Student: A phenylalanine near the target's N-terminus lies against several side chains of the starting binder. The target is a DUF2513 domain-containing protein from Bacillota, or possibly one domain of it.

Target sequence: MNNIFNSTFEVSLRILIILSEYQDTHISTDTIAAIDFISIYGAEFEISDTNLHGDNIFKFSEFTSRRTLIQQGVKKLVLQNLISVLPSEDGFTYHINNNGRKYINLFESNYAHTYKEMCHKARQFILNRTEKDVLKMINELSIYSLKKRGI

Starting minibinder: MKEKKEEKELKKELEKIIKKAEKLYEKYQREGVSNLEIFLIMMALAFEIRYAEKIIKNSPEERKKAKKLLKEAYKELEKLAKVFEKLEKEKKQ

Co-folded model of the target and the binder:
Amino acid sequence: MNNIFNSTFEVSLRILIILSEYQDTHISTDTIAAIDFISIYGAEFEISDTNLHGDNIFKFSEFTSRRTLIQQGVKKLVLQNLISVLPSEDGFTYHINNNGRKYINLFESNYAHTYKEMCHKARQFILNRTEKDVLKMINELSIYSLKKRGI
Amino acid sequence: MKEKKEEKELKKELEKIIKKAEKLYEKYQREGVSNLEIFLIMMALAFEIRYAEKIIKNSPEERKKAKKLLKEAYKELEKLAKVFEKLEKEKKQ
């Protein structure tokens, strides 16, 4: 059942963790969305043995809907003064600030440690790829998954 | 049979946590309270509940992880309730 916890709250914490792993590097919402997807579904990219959210039928649906939630999430995080926004030639980019870093360093959760490890692997996976190529790869996997299920 | 029963019990517990959290969140929104501590607790709660929801169906091992996450979620619910009680007392002064 959909509820408030399919909302920007859940995505906002994952955004904060991602930006914590990027430290002072400013990144776009599209890069955040890609890192989040690859971190959760790392087995699809051969960077882990299992997917954090399991093997479920909603992988590509999650990517599409999560992009919108990520845009809402960064707005909330900026308003709460946990991240900062910077205009650049590629549009708006974001980085974690001291308040956000302080919170993440004190946040203790078993899943958060696992998610952080996957974020590190996801960052290494995309290091030699363009944002455009990464987004294209995710889209192709989404289409392949639909064909395999006969949808 | 034991695995199906455990899955059903975890789903019911998850739904109870979600309902409690929704009531507190509605109070948060209705009263127009903008508070960083509440925002942080809601993020943590949503993060833990969402992961638990995703893994309950997968395997007995992942249901153990879900049990831990639900325990963490109850701790966050207690924090949220206490923060709300504190704010209500401060309003009455």
């Amino acid at each position: 059942m959909n509820n408030i916890f399919n909302s920007t709250f859940e995505v906002s914490l994952r955004i904060l963790i991602i930006l914590s792993e990027y430290q002072d590097t400013h990144i776009s919402t599209d890069t955040i969305a890609a890192i989040d997807f690859i971190s959760i579904y790392g087995a699809e990219f051969e960077i882990s043995d299992t997917n954090l959210h399991g093997d479920n039928i909603f992988k590509f649906s999650e990517f599409t809907s999560r992009r919108t939630l990520i845009q809402q999430g960064v707005k909330k995080l900026v308003l709460q003064n946990l991240i900062s926004v910077l205009p650049s030639e590629d549009g708006f980019t974001y980085h974690i600030n001291n308040n956000g870093r302080k919170y993440i360093n004190l946040f203790e959760s078993n899943y958060a440690h696992t998610y952080k490890e996957m974020c590190h692997k996801a960052r290494q996976f995309i290091l030699n790829r363009t944002e455009k190529d990464v987004l294209k790869m995710i889209n192709e996997l989404s289409i392949y998954s639909l064909k395999k299920r006969g949808i | 049979m034991k695995e199906k029963k455990e899955e059903k019990e975890l789903k019911k517990e998850l739904e109870k946590i979600i309902k409690k959290a929704e009531k507190l969140y509605e109070k948060y929104q209705r009263e127009g309270v903008s508070n960083l501590e509440i925002f942080l607790i809601m993020m943590a709660l949503a993060f833990e509940i969402r992961y638990a929801e995703k893994i309950i169906k997968n395997s007995p091992e992942e249901r153990k992880k879900a049990k831990k996450l639900l325990k963490e979620a109850y701790k966050e619910l207690e924090k949220l309730a206490k923060v709300f009680e504190k704010l209500e007392k401060e309003k009455k002064q």

Tutor: That is target F9, part of a largely hydrophobic surface facing the binder's second helix. The structures and binding effects here are all computed, and only experiments could confirm them.

Student: What does the mutant E9L/K12E do, in the binder's first helix?

Tutor: Computed binding goes up, making this the incumbent. Neither old residue has a steady contact, and afterwards only binder L9 grazes target N110. The pose shifts: binder E48 hydrogen-bonds to target S109 and binder F84 meets target F9, while first-helix contacts with target I4, F5 and F9 disappear. The repositioning may explain the gain, but neither mutation can be credited alone.

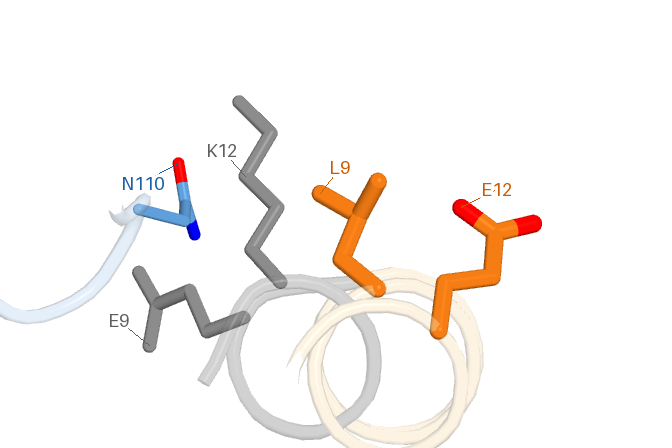
E9L/K12E near target N110, with the old binder laid onto the new pose, old side chains gray, new ones orange and target residues blue. Only one of the repeated predictions is pictured each time, with dashes for its possible hydrogen bonds; the text goes by what most predictions agree on, which may be fewer bonds.

Student: And L9F in the first helix, with Y74W/E88K in the third?

Tutor: Predicted binding is weaker. The old residues brush target N110, N6 and Q80 respectively, and their replacements find no steady partner. The pose moves again, recovering some starting contacts but giving up those just gained by binder E48 and F84.

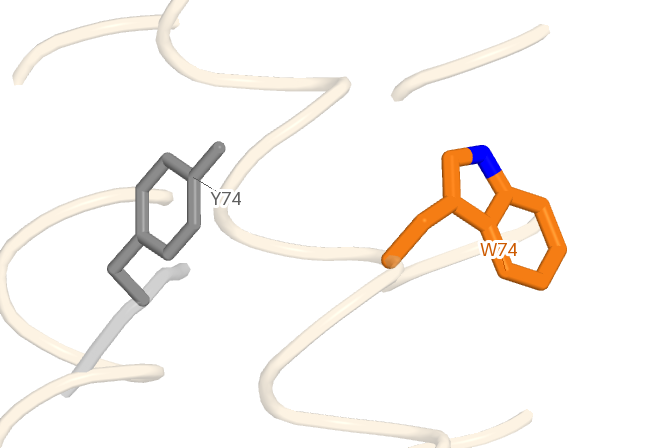
Y74W, with the old binder laid onto the new pose and no target residue close enough to draw.

Student: How does K16D/Y74A fare?

Tutor: Computed binding goes down. Binder position 16, in the first helix, has no steady contact with either charge, and A74 loses tyrosine's light touch on target N6. Other contacts actually appear, so the interface doesn't readily explain the drop.

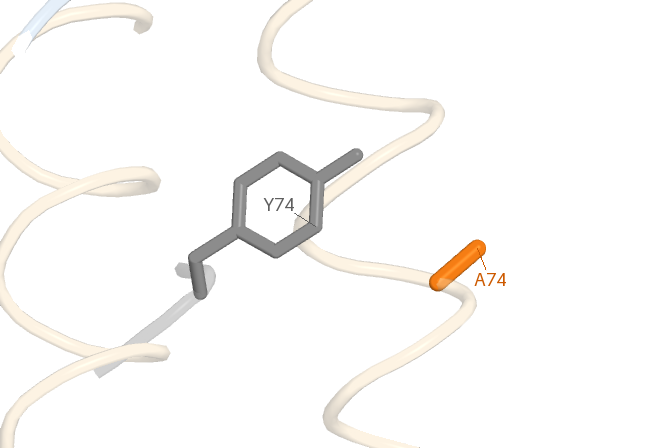
Y74A, with the old binder laid onto the new pose and no target residue near enough to show.

Student: What about L40I/A46R/E48Y, in the second helix?

Tutor: It is predicted to be severely damaging, with no reliable placement of the binder. In the incumbent, L40 rests on target Y103, A46 fits against target F9 and E10, and E48 bonds to target S109. Arginine may be too large for alanine's space, though the other mutations could contribute.

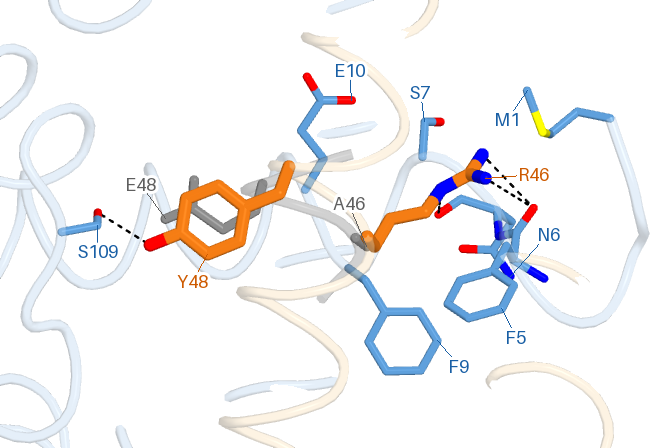
A46R/E48Y with target residues including F9, E10 and S109.

Student: What happens with F39Y/A44I/A46K, in the same helix?

Tutor: Predicted binding is far weaker, and the pose is uncertain. Binder F39 normally nestles among target F9, K76, L77, Q80 and L82, while binder A44 touches target F107. The mutant adds a hydroxyl to that ring and enlarges two close-fitting alanines, one with a charge. Crowding or buried polar groups are plausible causes.

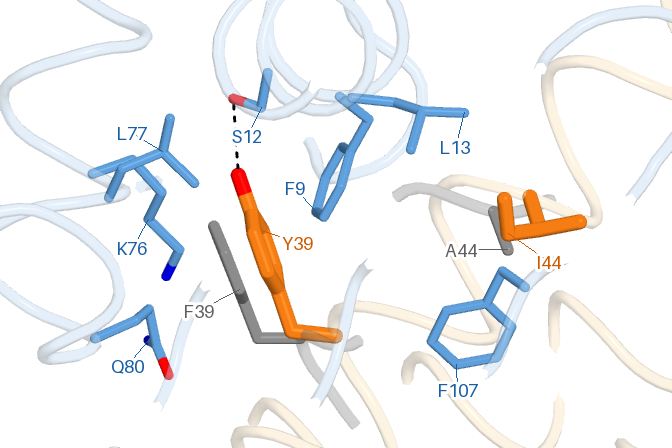
F39Y/A44I with target residues including F9, L77, Q80 and F107.

Student: And E13D/L77F, in the first and third helices?

Tutor: This pair is predicted to be advantageous and becomes the incumbent. Binder E13 simply lies against target S109, whereas D13 hydrogen-bonds to the N110 side chain and the backbone of N110 and Y111. The shorter arm seems to position its carboxylate well for this target loop and helix start. Nearby, binder E12 bonds to target N110, and binder K20 to the target L106 backbone. Binder F77 keeps leucine's contact with target N6 and adds F5 and F9, so either mutation could be helping.

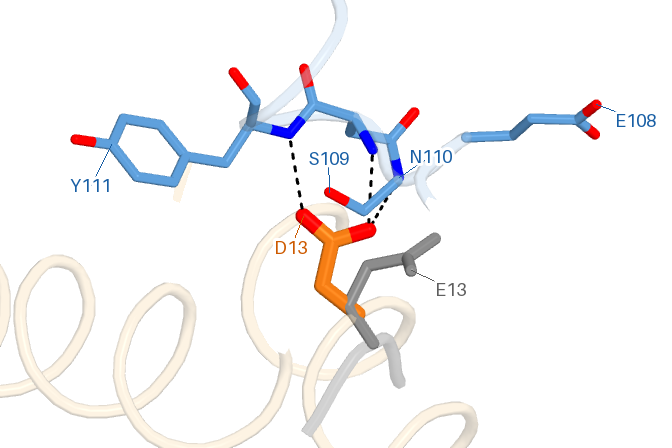
E13D beside target E108, S109, N110 and Y111.

Student: What does M43H/K54L/F84I give?

Tutor: Computed binding falls steeply, leaving no trustworthy pose. Binder M43, in the second helix, sits among target F9, S12, L13 and L77, where flexible, nonpolar methionine probably fits better than a rigid, polar ring. The mutant also alters the binder's contacts from K54 to target H53 and from F84 to target F9, so the cause isn't isolated.

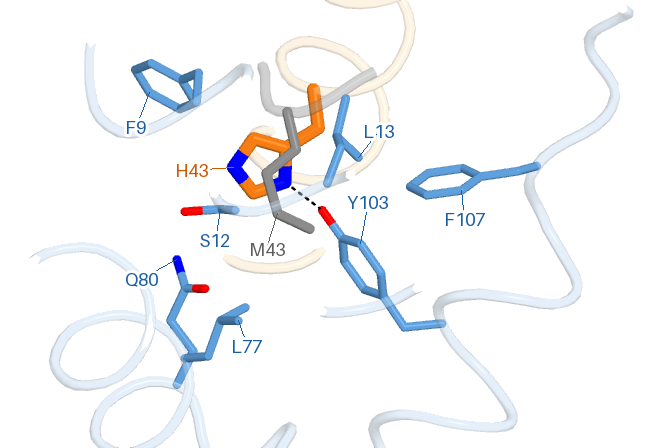
M43H with target residues including F9, S12, L13 and L77.

Student: How about L36F/F39R/E53D, all in the second helix?

Tutor: Predicted binding is much weaker, with no dependable arrangement of the complex. Binder L36 normally touches target L82 and Y103, while binder E53 has no steady partner. I suspect F39R, which brings positive charge to a largely nonpolar pocket bordered by target K76, although a bulkier residue 36 could matter too.

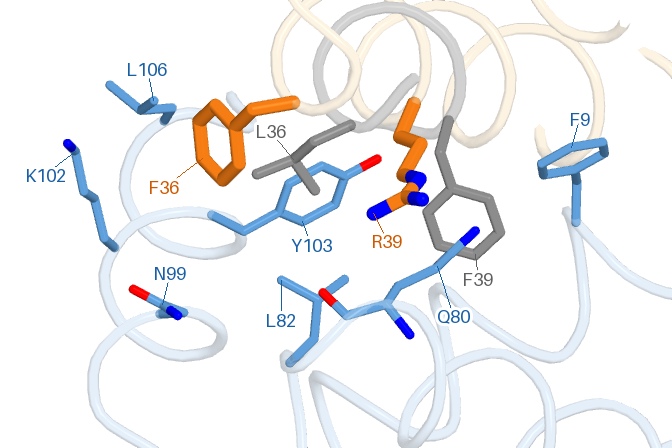
F39R/L36F with target residues including F9, Q80, L82 and Y103.

Student: And N35E/K54R in the second helix, with R63F in the third?

Tutor: Predicted binding is stronger, so all three pass into the incumbent. Binder N35 only skims target Q80, but the longer glutamate hydrogen-bonds to it. Binder R54 leans on target H53 as lysine does, and position 63 has no steady contact either way. Binder K16 also gains a bond to the target E108 backbone. The new bonds may account for the gain.

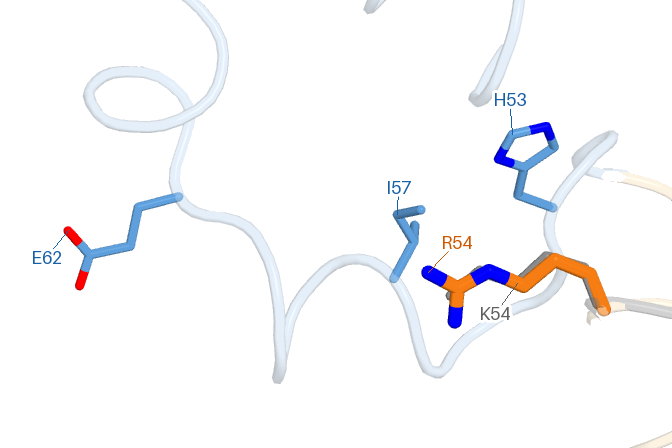
K54R with target H53, I57 and E62.

Student: What about F39W/M42R, in the second helix?

Tutor: It is predicted to be tolerated, with no clear change, so the incumbent stays. Binder W39 keeps most of phenylalanine's neighbors, trading target L82 for S12. Binder R42 touches target F9 as methionine does, presumably through its hydrocarbon stem. The bond from binder E35 to target Q80 goes, while other contacts rearrange.

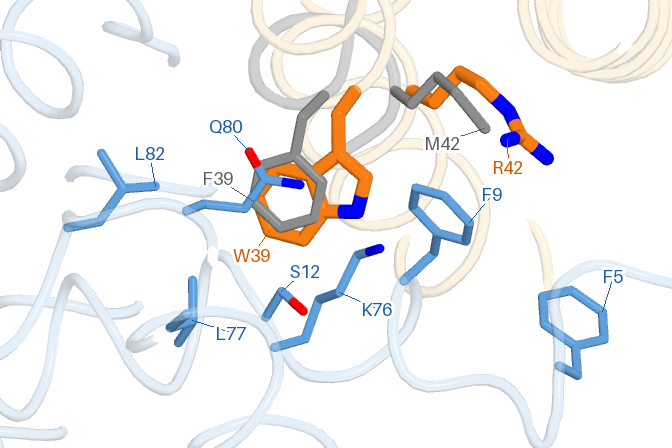
F39W/M42R with target residues including F9, S12, K76, L77 and Q80.

Student: How does F39L/E48D/I49Q do?

Tutor: Computed binding drops sharply, and the binder's position is unresolved. Leucine may underfill the pocket around binder F39, and aspartate may fall short of target S109. Binder I49 has only a glancing contact with target N6 to lose. These explanations remain guesses.

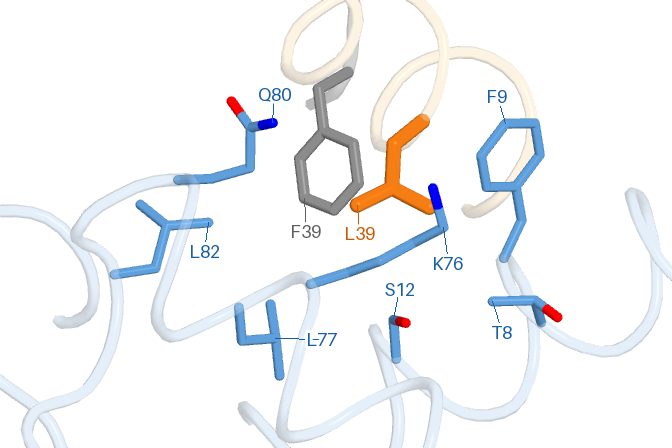
F39L with target residues including F9, K76, L77, Q80 and L82.

Student: And D13Y/E48S/A81F, one in each helix?

Tutor: That is predicted to be damaging. Binder Y13 touches target S109 but loses aspartate's hydrogen bonds, and binder S48 no longer holds S109. Neighboring first-helix bonds to target N110 and E108 vanish too. Binder F81 reaches target F9, unlike alanine, but apparently cannot compensate.

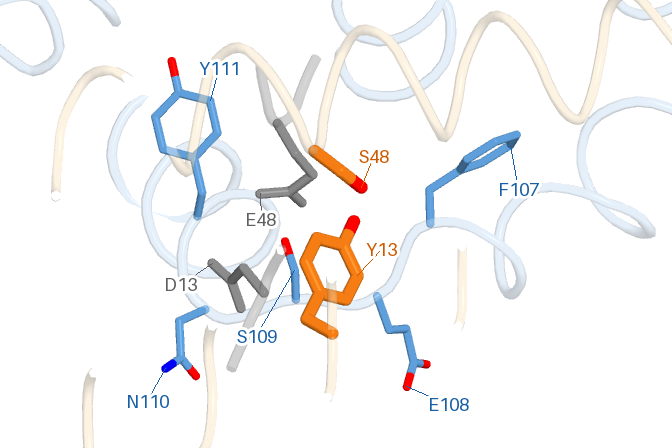
D13Y/E48S beside target F107, E108, S109, N110 and Y111.

Student: What comes of E48H/R50L, in the second helix?

Tutor: Predicted binding is far weaker. Binder H48 still hydrogen-bonds to target S109. Binder L50 stays against target E10, but loses arginine's bond to target N2 and its positive charge beside that glutamate. The pose shifts, and the first helix returns to target I4 and F5, with binder L9 and E12 releasing target N110. Keeping the S109 bond is evidently not enough.

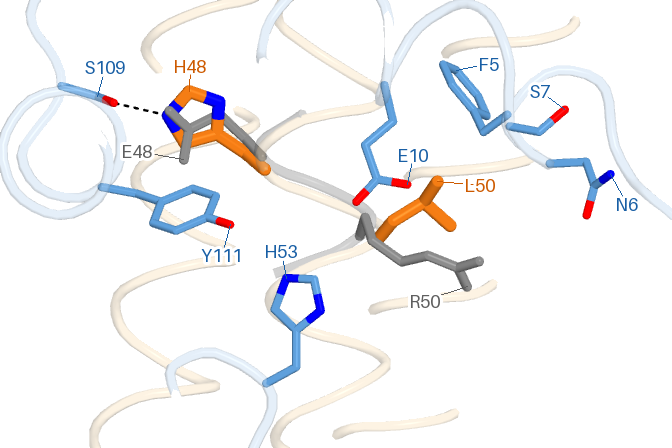
R50L/E48H with target residues including N6, E10 and S109.

Student: And E35S/L36W, in the same helix?

Tutor: Computed binding is essentially unchanged, and the incumbent stands. Binder S35 loses glutamate's bond to target Q80. Binder W36 keeps leucine's contact with target L82, leaves Y103 and bonds to the Q80 backbone, presumably through its ring NH. Gains and losses may cancel.

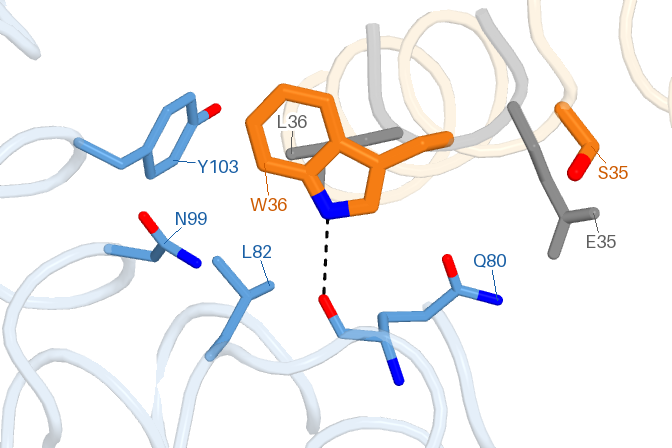
L36W/E35S with target Q80, L82, N99 and Y103.

Student: What does D13E/F39Q do?

Tutor: Computed binding goes down heavily, and no credible pose emerges. Binder position 13 reverts to glutamate, which lacks aspartate's hydrogen bonds in the earlier designs. Since those designs still dock, the stronger suspect is polar glutamine replacing the ring beside target F9 and L77.

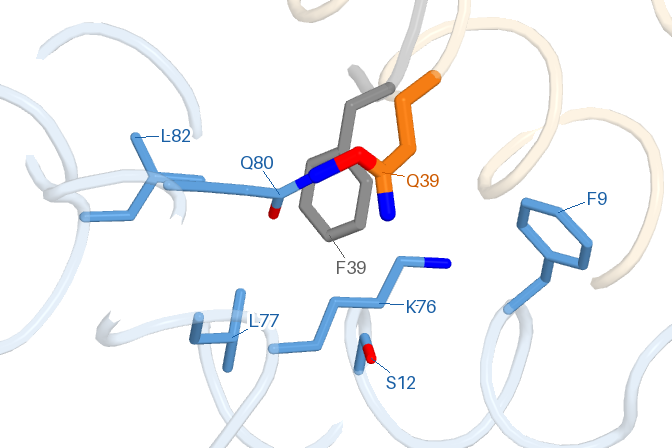
F39Q with target residues including F9, K76, L77, Q80 and L82.

Student: Which design comes out best overall?

Tutor: The incumbent carrying E9L/K12E/E13D/N35E/K54R/R63F/L77F. Its predicted binding is far stronger than the starting design's, and its interface is modelled with confidence.

Final sequence: MKEKKEEKLLKEDLEKIIKKAEKLYEKYQREGVSELEIFLIMMALAFEIRYAERIIKNSPEEFKKAKKLLKEAYKEFEKLAKVFEKLEKEKKQ

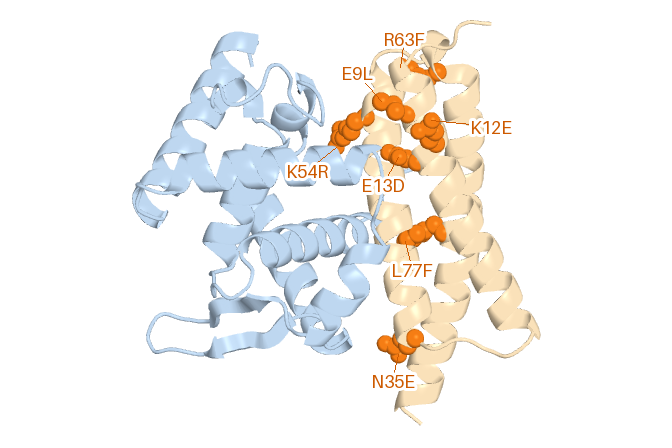
The whole final complex, with the target pale blue, the binder pale orange and side chains that differ from the start as orange spheres.

Student: So what does this target want from a binder?

Tutor: The predictions favor a hydrophobic second helix: F39 in the pocket beside target F9 and L77, M43 against target L13, L40 against target Y103 and F107, and small alanines at 44 and 46. Binder F47, never varied, lies among target L13, I17 and Y111, while binder F77 and F84 add aromatic cover over target F9. Tryptophan is tolerated at binder 36 or 39 in the pairs tried.

Around that core, they favor polar partners: binder D13 and E12 at target N110, binder K16 and K20 at the nearby target backbone, E48 at target S109, R50 near target N2 and E10, and E35 at target Q80.

They disfavor mutants with polar or smaller residues at binder 39, histidine at 43, long charged residues at 46, or replacements for D13, E48 and R50. Every mutant combines mutations, so these preferences for individual positions remain inferences.